# Fitting a helical minibinder to a secreted protein

A glutamine sits on a strand of our target, a secreted protein, offering hydrogen bonds amid largely nonpolar neighbours. A 67-residue minibinder lays its third helix across this surface, while its second helix meets a target helix alongside.

The target, possibly one domain of the full protein: MPRNLCLIRPCLGLTTRIECEIRPLAGENGLWTLLCAAGMAGAQPTAIKAQGPFYGPFVAEGVLEAIADCLAQQGYVVADDPPIWQLHLQAELRRINGERTRNLGDFQFHPEP

The starting binder: MSFRELLRRLRRNRRLRREFERRLRQFREKFRRFRRRGDREAARRIARIGFNTLDFMEFIYEAEFRA

Modelled complex:
């Protein structure tokens, strides 16, 4: 089951935002990734990170739980508004899936490109 | 990325390093508990969770610096 988490931290007129998403990788191989975008609320993310691959979602869920706890201690709270960076996370997932296909050595000779 | 490289990156930030060390102790204790019980898969999962959590903390801090 995918899991999303949106966190914000208001500080001195600026608000930092973190959006996380746990997603399965393409190919129904039982592999999962944890995606994160970070930046200022109301802007594009300044950074995107992916962790994995993990066998099953359990490690990713454990990481997300631990991060939520750590960030709560740093003043982050759950955002009430809907996610704003889903397209950026989707683009990162598509990039990962494309790289995994190439890196698995799944190239075939094609007479026409 | 190795644990050694992660620790090297954390030298740049004393506040993050202190939180890192606290979390690392918690993960190490959980790891040892599962290992003593002979549950090698749970121990391996805790080690992966611990490393990735600390790596994620560094990422968040670096993103805040750039904002």
């Amino acid at each position: 089951m995918p899991r999303n988490l949106c966190l914000i931290r208001p500080c001195l007129g600026l608000t930092t935002r973190i959006e996380c998403e746990i997603r399965p990788l393409a190919g129904e191989n039982g592999l999962w990734t944890l995606l994160c975008a970070a930046g200022m609320a109301g802007a594009q993310p300044t950074a995107i990170k992916a962790q994995g691959p993990f066998y099953g979602p359990f490690v990713a869920e454990g990481v997300l739980e631990a991060i939520a706890d750590c960030l709560a201690q740093q003043g982050y709270v759950v955002a009430d508004d809907p996610p704003i960076w889903q397209l950026h996370l989707q683009a990162e997932l598509r990039r990962i899936n494309g790289e995994r296909t190439r890196n698995l050595g799944d190239f075939q000779f094609h007479p026409e490109p | 990325m190795s644990f050694r490289e992660l620790l090297r990156r954390l030298r740049r930030n004393r506040r993050l390093r202190r939180e890192f060390e606290r979390r690392l102790r918690q993960f190490r204790e959980k790891f040892r508990r599962f290992r003593r019980r002979g549950d090698r898969e749970a121990a391996r999962r805790i080690a992966r969770i611990g490393f990735n959590t600390l790596d994620f903390m560094e990422f968040i801090y670096e993103a805040e610096f750039r904002a």

Every structure and binding outcome here comes from computation rather than experiment. Each mutant is compared with the baseline, the best design so far. Substitutions are always in the binder, and target residues are labelled as such.

## Around target Gln51

Q: How do p.Asn52Leu and p.Asp55Tyr affect affinity? Both original residues hydrogen-bond to target Gln51. Asn52 also touches target Phe54, and Asp55 forms a salt bridge with target Lys49.

A: Predicted affinity falls sharply, and no reliable bound structure emerges. Trading two polar partners for greasier side chains may leave target Gln51 unsatisfied.

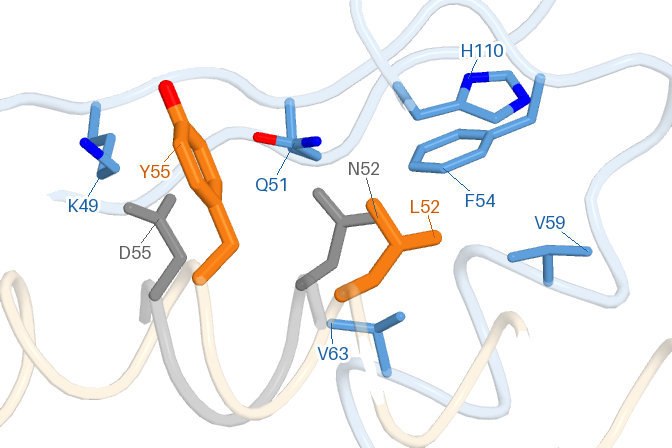
Here p.Asn52Leu and p.Asp55Tyr face target Lys49, Gln51 and Phe54, with old side chains gray, new ones orange and target residues blue. Throughout, dashed lines are the polar contacts of just the one model drawn; the text counts only contacts that most of the models share.

Q: Do p.Arg45Lys and p.Asp55Ser make a better binder? Arg45 rests against target Phe58, while Asp55 links target Lys49 and Gln51.

A: No, it is predicted to be poorer. Lys45 keeps its contact, but Ser55 only hydrogen-bonds to target Lys49, probably a weak replacement for aspartate's interactions.

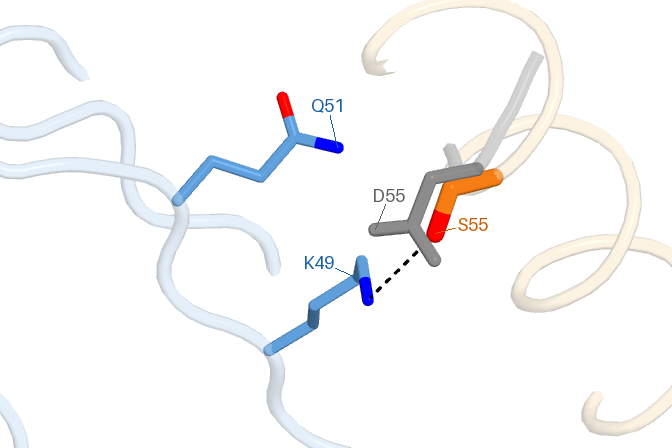
The p.Asp55Ser site beside target Lys49 and Gln51.

Q: Suppose we introduce p.Phe56Gln and p.Glu64Asn. What happens? Phe56 nestles among target Cys20, Leu34, Cys36, Gln51 and Ile67. Glu64 has a salt bridge to target Arg9 and a hydrogen bond to target Tyr76.

A: Binding is expected to weaken greatly, with no trustworthy placement. A polar amide in an oily pocket and a lost charge could both contribute.

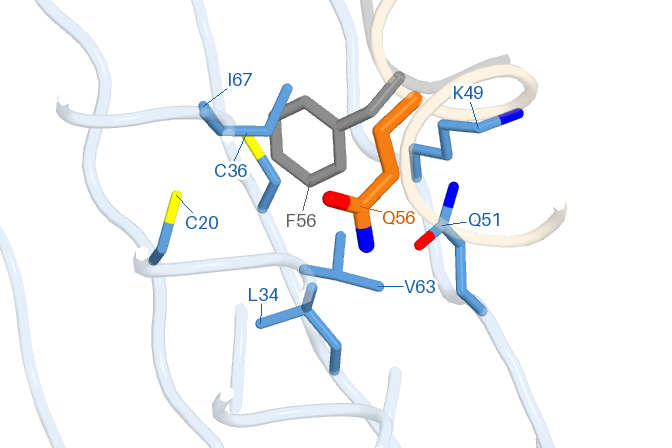
An overlay of p.Phe56Gln on the earlier pose, near target Cys20, Cys36 and Ile67.

Q: What follows from p.Arg45Gln and p.Phe56His? Arg45 touches target Phe58, and Phe56 fills that pocket.

A: Decline, predicted to be large. The binder's position is uncertain, though histidine may be too polar for the pocket.

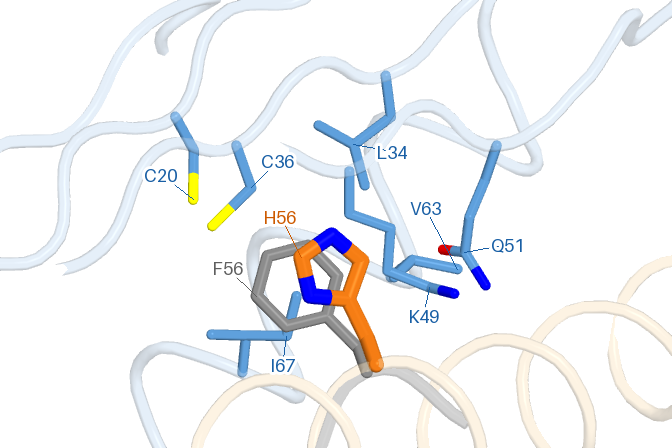
The p.Phe56His site among target Cys20, Leu34, Cys36 and Ile67.

## The target helix and neighbouring strands

Q: How does affinity respond to p.Arg23Gln with p.Asp55Ser? Arg23 pairs with target Asp69 and contacts target Cys70 and Gln73. Asp55 holds target Lys49 and Gln51.

A: Computed affinity decreases. There is no dependable structure to inspect, but both substitutions remove a charge that had a partner.

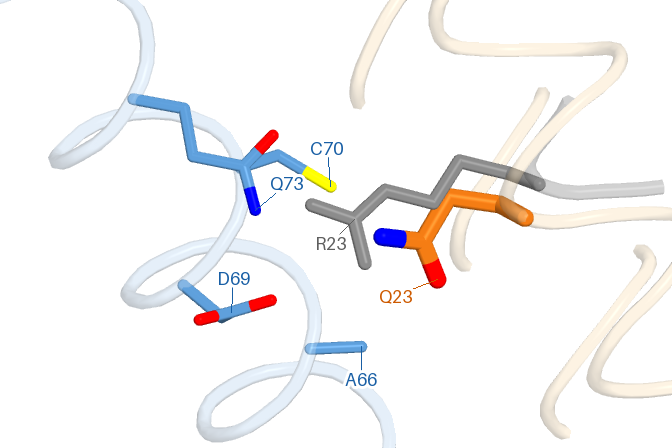
The p.Arg23Gln site beside target Asp69, Cys70 and Gln73.

Q: Is the binder better with p.Arg23Phe and p.Asp55Ser, which replace those same partners of target Asp69 and Lys49?

A: No, it is modelled as poorer. Phe23 leans on target Ala66, Ser55 hydrogen-bonds to target Lys49 and Gln51, and Asn52 loses its backbone hydrogen bond. Every Ser55 mutant has declined, making serine a suspect, though it is never tested alone.

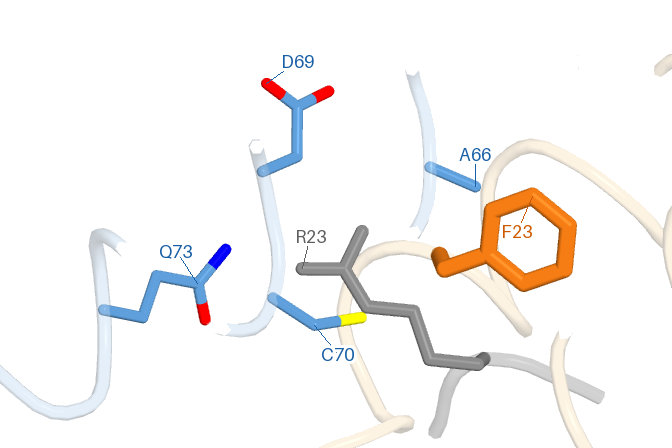
The p.Arg23Phe site near target Ala66, Asp69 and Cys70.

Q: What would p.Arg22Lys and p.Phe59Trp do? Arg22 hydrogen-bonds to target Gln73, and Phe59 lies across target Cys36, Ala38, Ala47, Ile48 and Lys49.

A: Binding is expected to improve, and both enter the baseline. Lys22 has no lasting contact, while Trp59 keeps the old partners and adds target Ala37. Small alanines plausibly leave room for the broader ring. New contacts from Glu19, Phe20 and Arg23 to the target helix may also help.

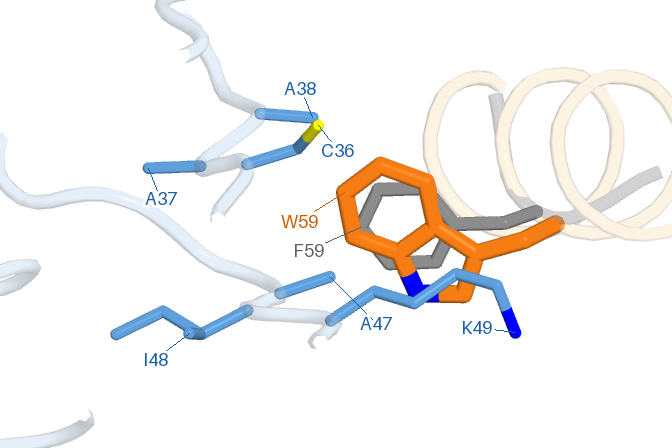
The p.Phe59Trp site over target Cys36, Ala37, Ala38 and Ala47.

Q: Which word describes p.Phe56Leu with p.Ala67Lys? Phe56 contacts target Cys20, Cys36, Gln51 and Ile67, while the binder's terminal Ala67 has no steady partner.

A: Decline, and a steep one in the prediction. With no reliable complex, the effects of a smaller pocket residue and an added charge cannot be separated.

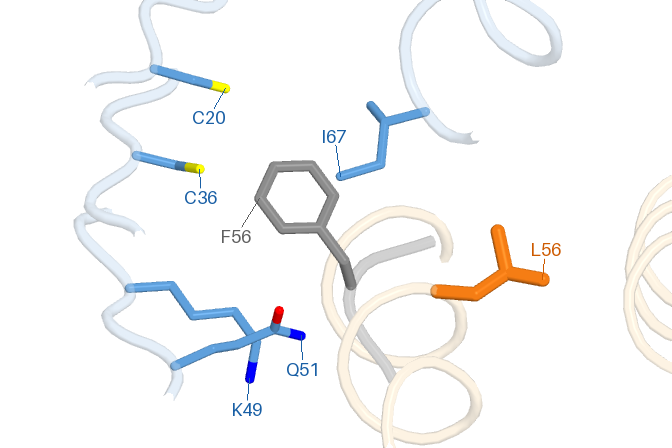
An overlay of p.Phe56Leu on the earlier pose, near target Cys20, Cys36 and Ile67.

## The rim and the binder's scaffold

Q: What is the effect of p.Arg48Lys and p.Glu64Gln? Arg48 hydrogen-bonds to the backbone of target Pro53 and touches target Phe54 and Val59. Glu64 engages target Arg9 and Tyr76.

A: Predicted affinity shows no discernible change, so the baseline stays. Lys48 touches target Val59 and pairs with target Glu112. Gln64 hydrogen-bonds to both old partners, suggesting that charge there may be dispensable.

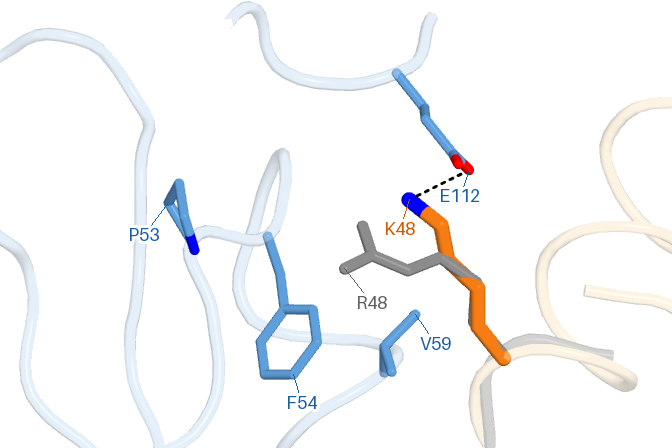
The p.Arg48Lys site with target Pro53, Phe54, Val59 and Glu112.

Q: Do p.Phe27His and p.Glu64Asn give a better binder? Phe27 grazes target Ala66, and Glu64 spans target Arg9 and Tyr76.

A: No, it is predicted to be far poorer. Asn64 keeps target Tyr76 but loses target Arg9, perhaps because it is shorter than glutamine. His27 makes no stable contact and might disturb the binder's own packing.

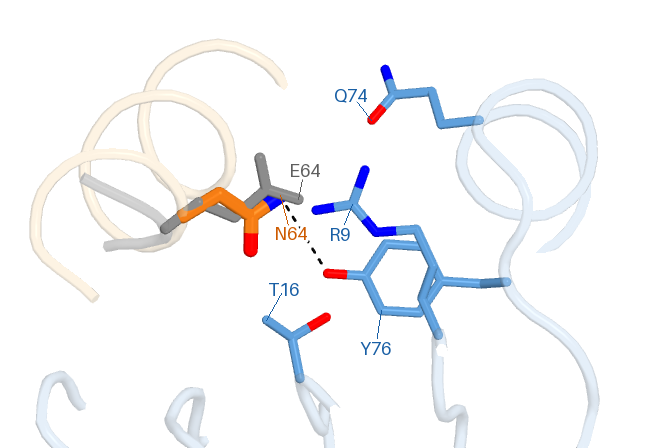
The p.Glu64Asn site near target Arg9 and Tyr76.

Q: Suppose we make p.Leu10Phe and p.Arg32Glu, where neither original residue steadily touches the target. What happens?

A: Modelled binding improves, and both are kept. Neither new residue engages the target, and some contacts elsewhere disappear, so the interface does not explain the gain.

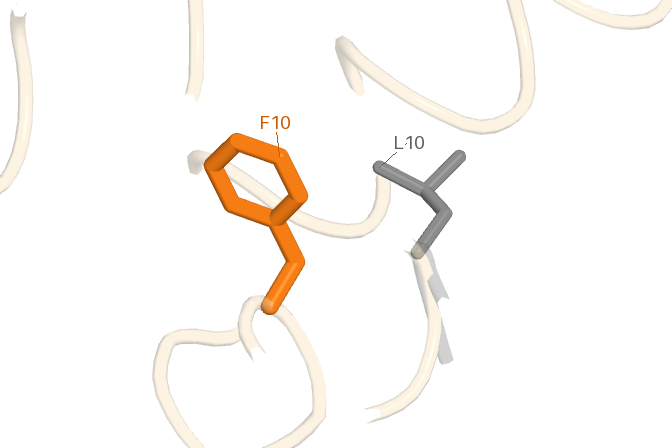
The p.Leu10Phe site, with the old binder overlaid on the new pose and no target residue close enough to draw.

## From target Cys70 to the edges of the site

Q: What comes of p.Arg23Phe with p.Phe56Val? Arg23 meets target Asp69 and Cys70, and Phe56 meets target Cys20, Cys36 and Ile67.

A: Decline, computed to be severe. The binder finds no convincing position, leaving the cause unclear.

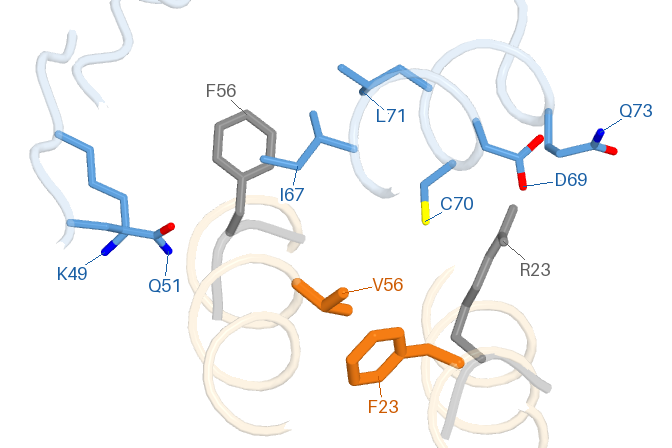
An overlay of p.Phe56Val and p.Arg23Phe on the earlier pose, near target Gln51, Ile67, Asp69 and Cys70.

Q: How do p.Leu6Arg and p.Arg23Phe affect affinity? Leu6 has no regular target partner, while Arg23 pairs with target Asp69 and touches target Cys70.

A: Predicted affinity increases, giving a new baseline. Arg6 has no steady contact, and Phe23 only brushes target Cys70, against which Phe20 settles again. The salt bridge appears expendable, but these contacts explain little of the gain.

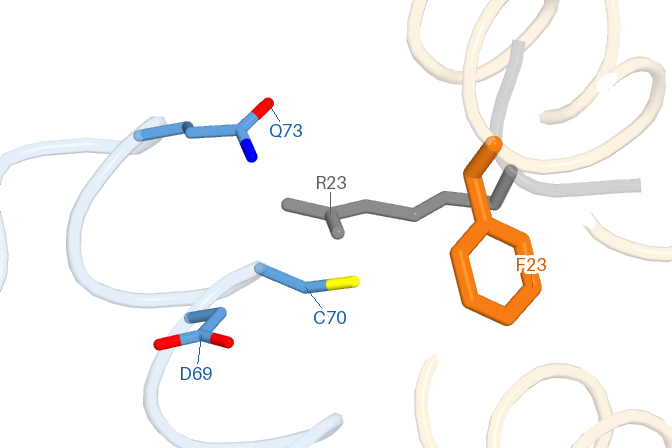
The p.Arg23Phe site beside target Asp69, Cys70 and Gln73.

Q: Is the mutant with p.Phe3Arg and p.Glu64Leu better? In this baseline's model, neither original residue holds a steady target contact.

A: No, it is predicted to be much poorer. The binder shifts, with Arg3 hydrogen-bonding to the backbone of target Ala41 and Leu64 touching target Thr16 and Gly39. New contacts need not mean a better fit.

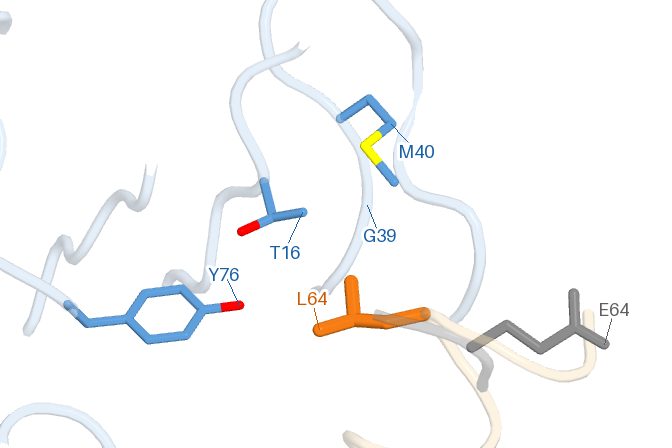
The p.Glu64Leu site near target Thr16, Gly39 and Tyr76.

Q: What would happen with p.Asn13Ser and p.Arg48Val? Asn13 is a loop residue without a target partner. Arg48 touches target Phe54 and hydrogen-bonds to the backbone of target Pro53.

A: Binding is expected to weaken. Ser13 stays unengaged, and Val48 rests on target Phe54 and Val59. Valine's side chain cannot supply the hydrogen bond, which may matter alongside packing lost by Arg45, Ile49 and Phe56.

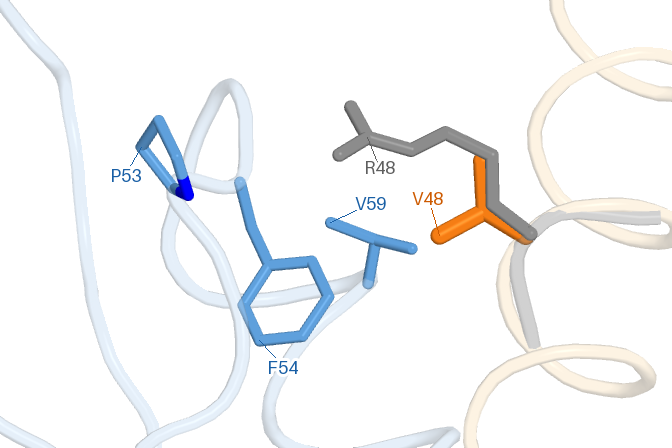
The p.Arg48Val site with target Pro53, Phe54 and Val59.

Q: Which word sums up p.Leu7Val with p.Glu64Leu, at positions currently lacking stable target contacts?

A: Decline, according to the prediction. Val7 gains no partner, while Leu64 reaches target Thr16, Ile18, Ala38 and Gly39. The added packing does not account for the loss.

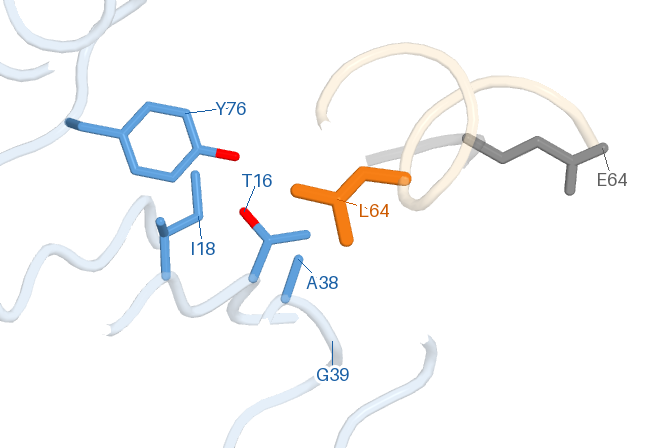
The p.Glu64Leu site among target Thr16, Ile18, Ala38 and Gly39.

## The central pocket and the target's Gln74–Tyr76 corner

Q: What do p.Glu19Asp and p.Phe56Val do to affinity? Glu19 skims target Gln74, and Phe56 contacts target Cys20, Cys36, Ile67 and Leu71.

A: Computed affinity increases, and both carry forward. Asp19 lies against target Gln74 and makes a backbone hydrogen bond with it. Val56 touches target Gln51 and Ile67, and Asp55 loses its salt bridge. Thr53 and Met57 also gain contact with target Ile67, perhaps because valine lets the helix settle closer.

This mutant differs from the earlier p.Arg23Phe and p.Phe56Val mutant only by Arg6 and Asp19, so context appears decisive.

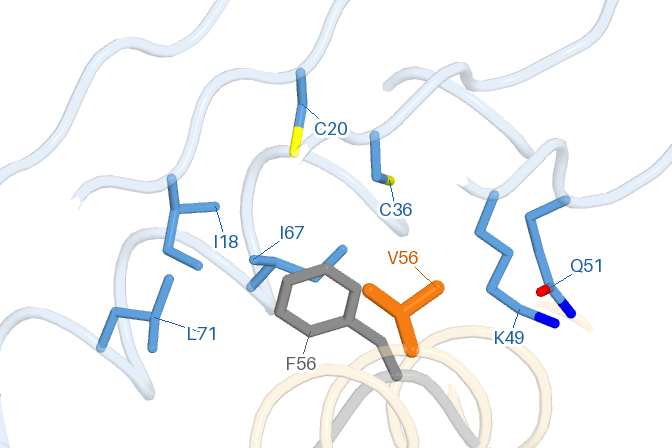
The p.Phe56Val site among target Cys20, Cys36, Gln51 and Ile67.

Q: Do p.Phe23Met and p.Glu64Ser make a better binder? Phe23 rests on target Cys70, and Glu64 again engages target Arg9 and Tyr76.

A: No, it is modelled as poorer. Met23 keeps its contact, but Ser64 merely grazes target Tyr76, and Asp19 releases target Gln74. Serine is probably too short to reach target Arg9.

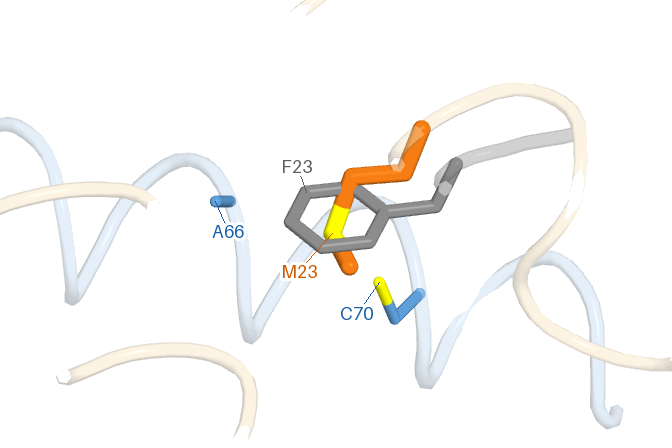
The p.Phe23Met site beside target Ala66 and Cys70.

Q: Suppose p.Leu7Val and p.Glu64Leu are made in this baseline. What happens? Leu7 has no steady target contact, and Glu64 bonds with target Arg9 and Tyr76.

A: Binding is expected to weaken. Val7 remains unengaged, and Leu64 meets target Thr16, Ala38 and Gly39, probably a poor exchange for the polar bonds.

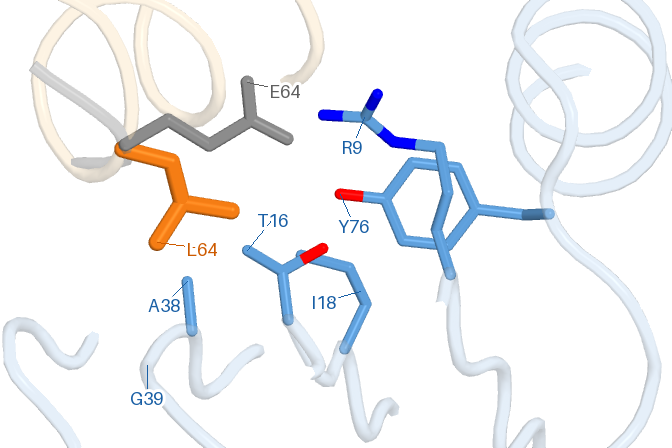
The p.Glu64Leu site near target Arg9, Thr16, Ala38 and Tyr76.

## What this target wants

The best design, predicted to bind far better than the start, carries p.Leu6Arg, p.Leu10Phe, p.Glu19Asp, p.Arg22Lys, p.Arg23Phe, p.Arg32Glu, p.Phe56Val and p.Phe59Trp.

Its sequence: MSFRERLRRFRRNRRLRRDFEKFLRQFREKFERFRRRGDREAARRIARIGFNTLDVMEWIYEAEFRA

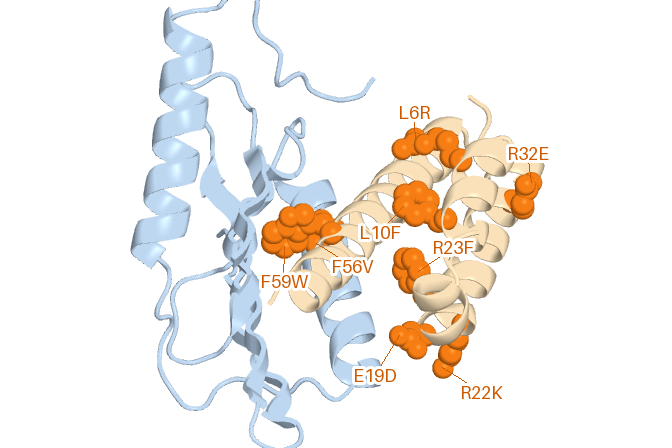
The whole final complex, with the target pale blue, the binder pale orange and side chains that differ from the start as orange spheres.

The predictions favor a largely nonpolar face on the binder's third helix. Ile49, Thr53, Val56 and Met57 follow the target helix, Ile60 meets target Ile18 and Leu71, and a broad aromatic at position 59 covers the alanine-rich strands. From the second helix, Phe20 and Phe23 cover target Cys70 while Asp19 meets target Gln74.

Around that core, they favor polar side chains: Asn52 and Asp55 for target Gln51, and glutamate, or possibly glutamine, at position 64 for target Arg9 and Tyr76.

They disfavor mutants with serine or tyrosine at binder position 55, polar residues at 56, valine at 48, and leucine or short polar residues at 64. Shrinking Phe56 is risky, since valine appears in both a large predicted loss and a gain. Because every substitution arrives with a companion, each preference is an inference to recheck in a new design.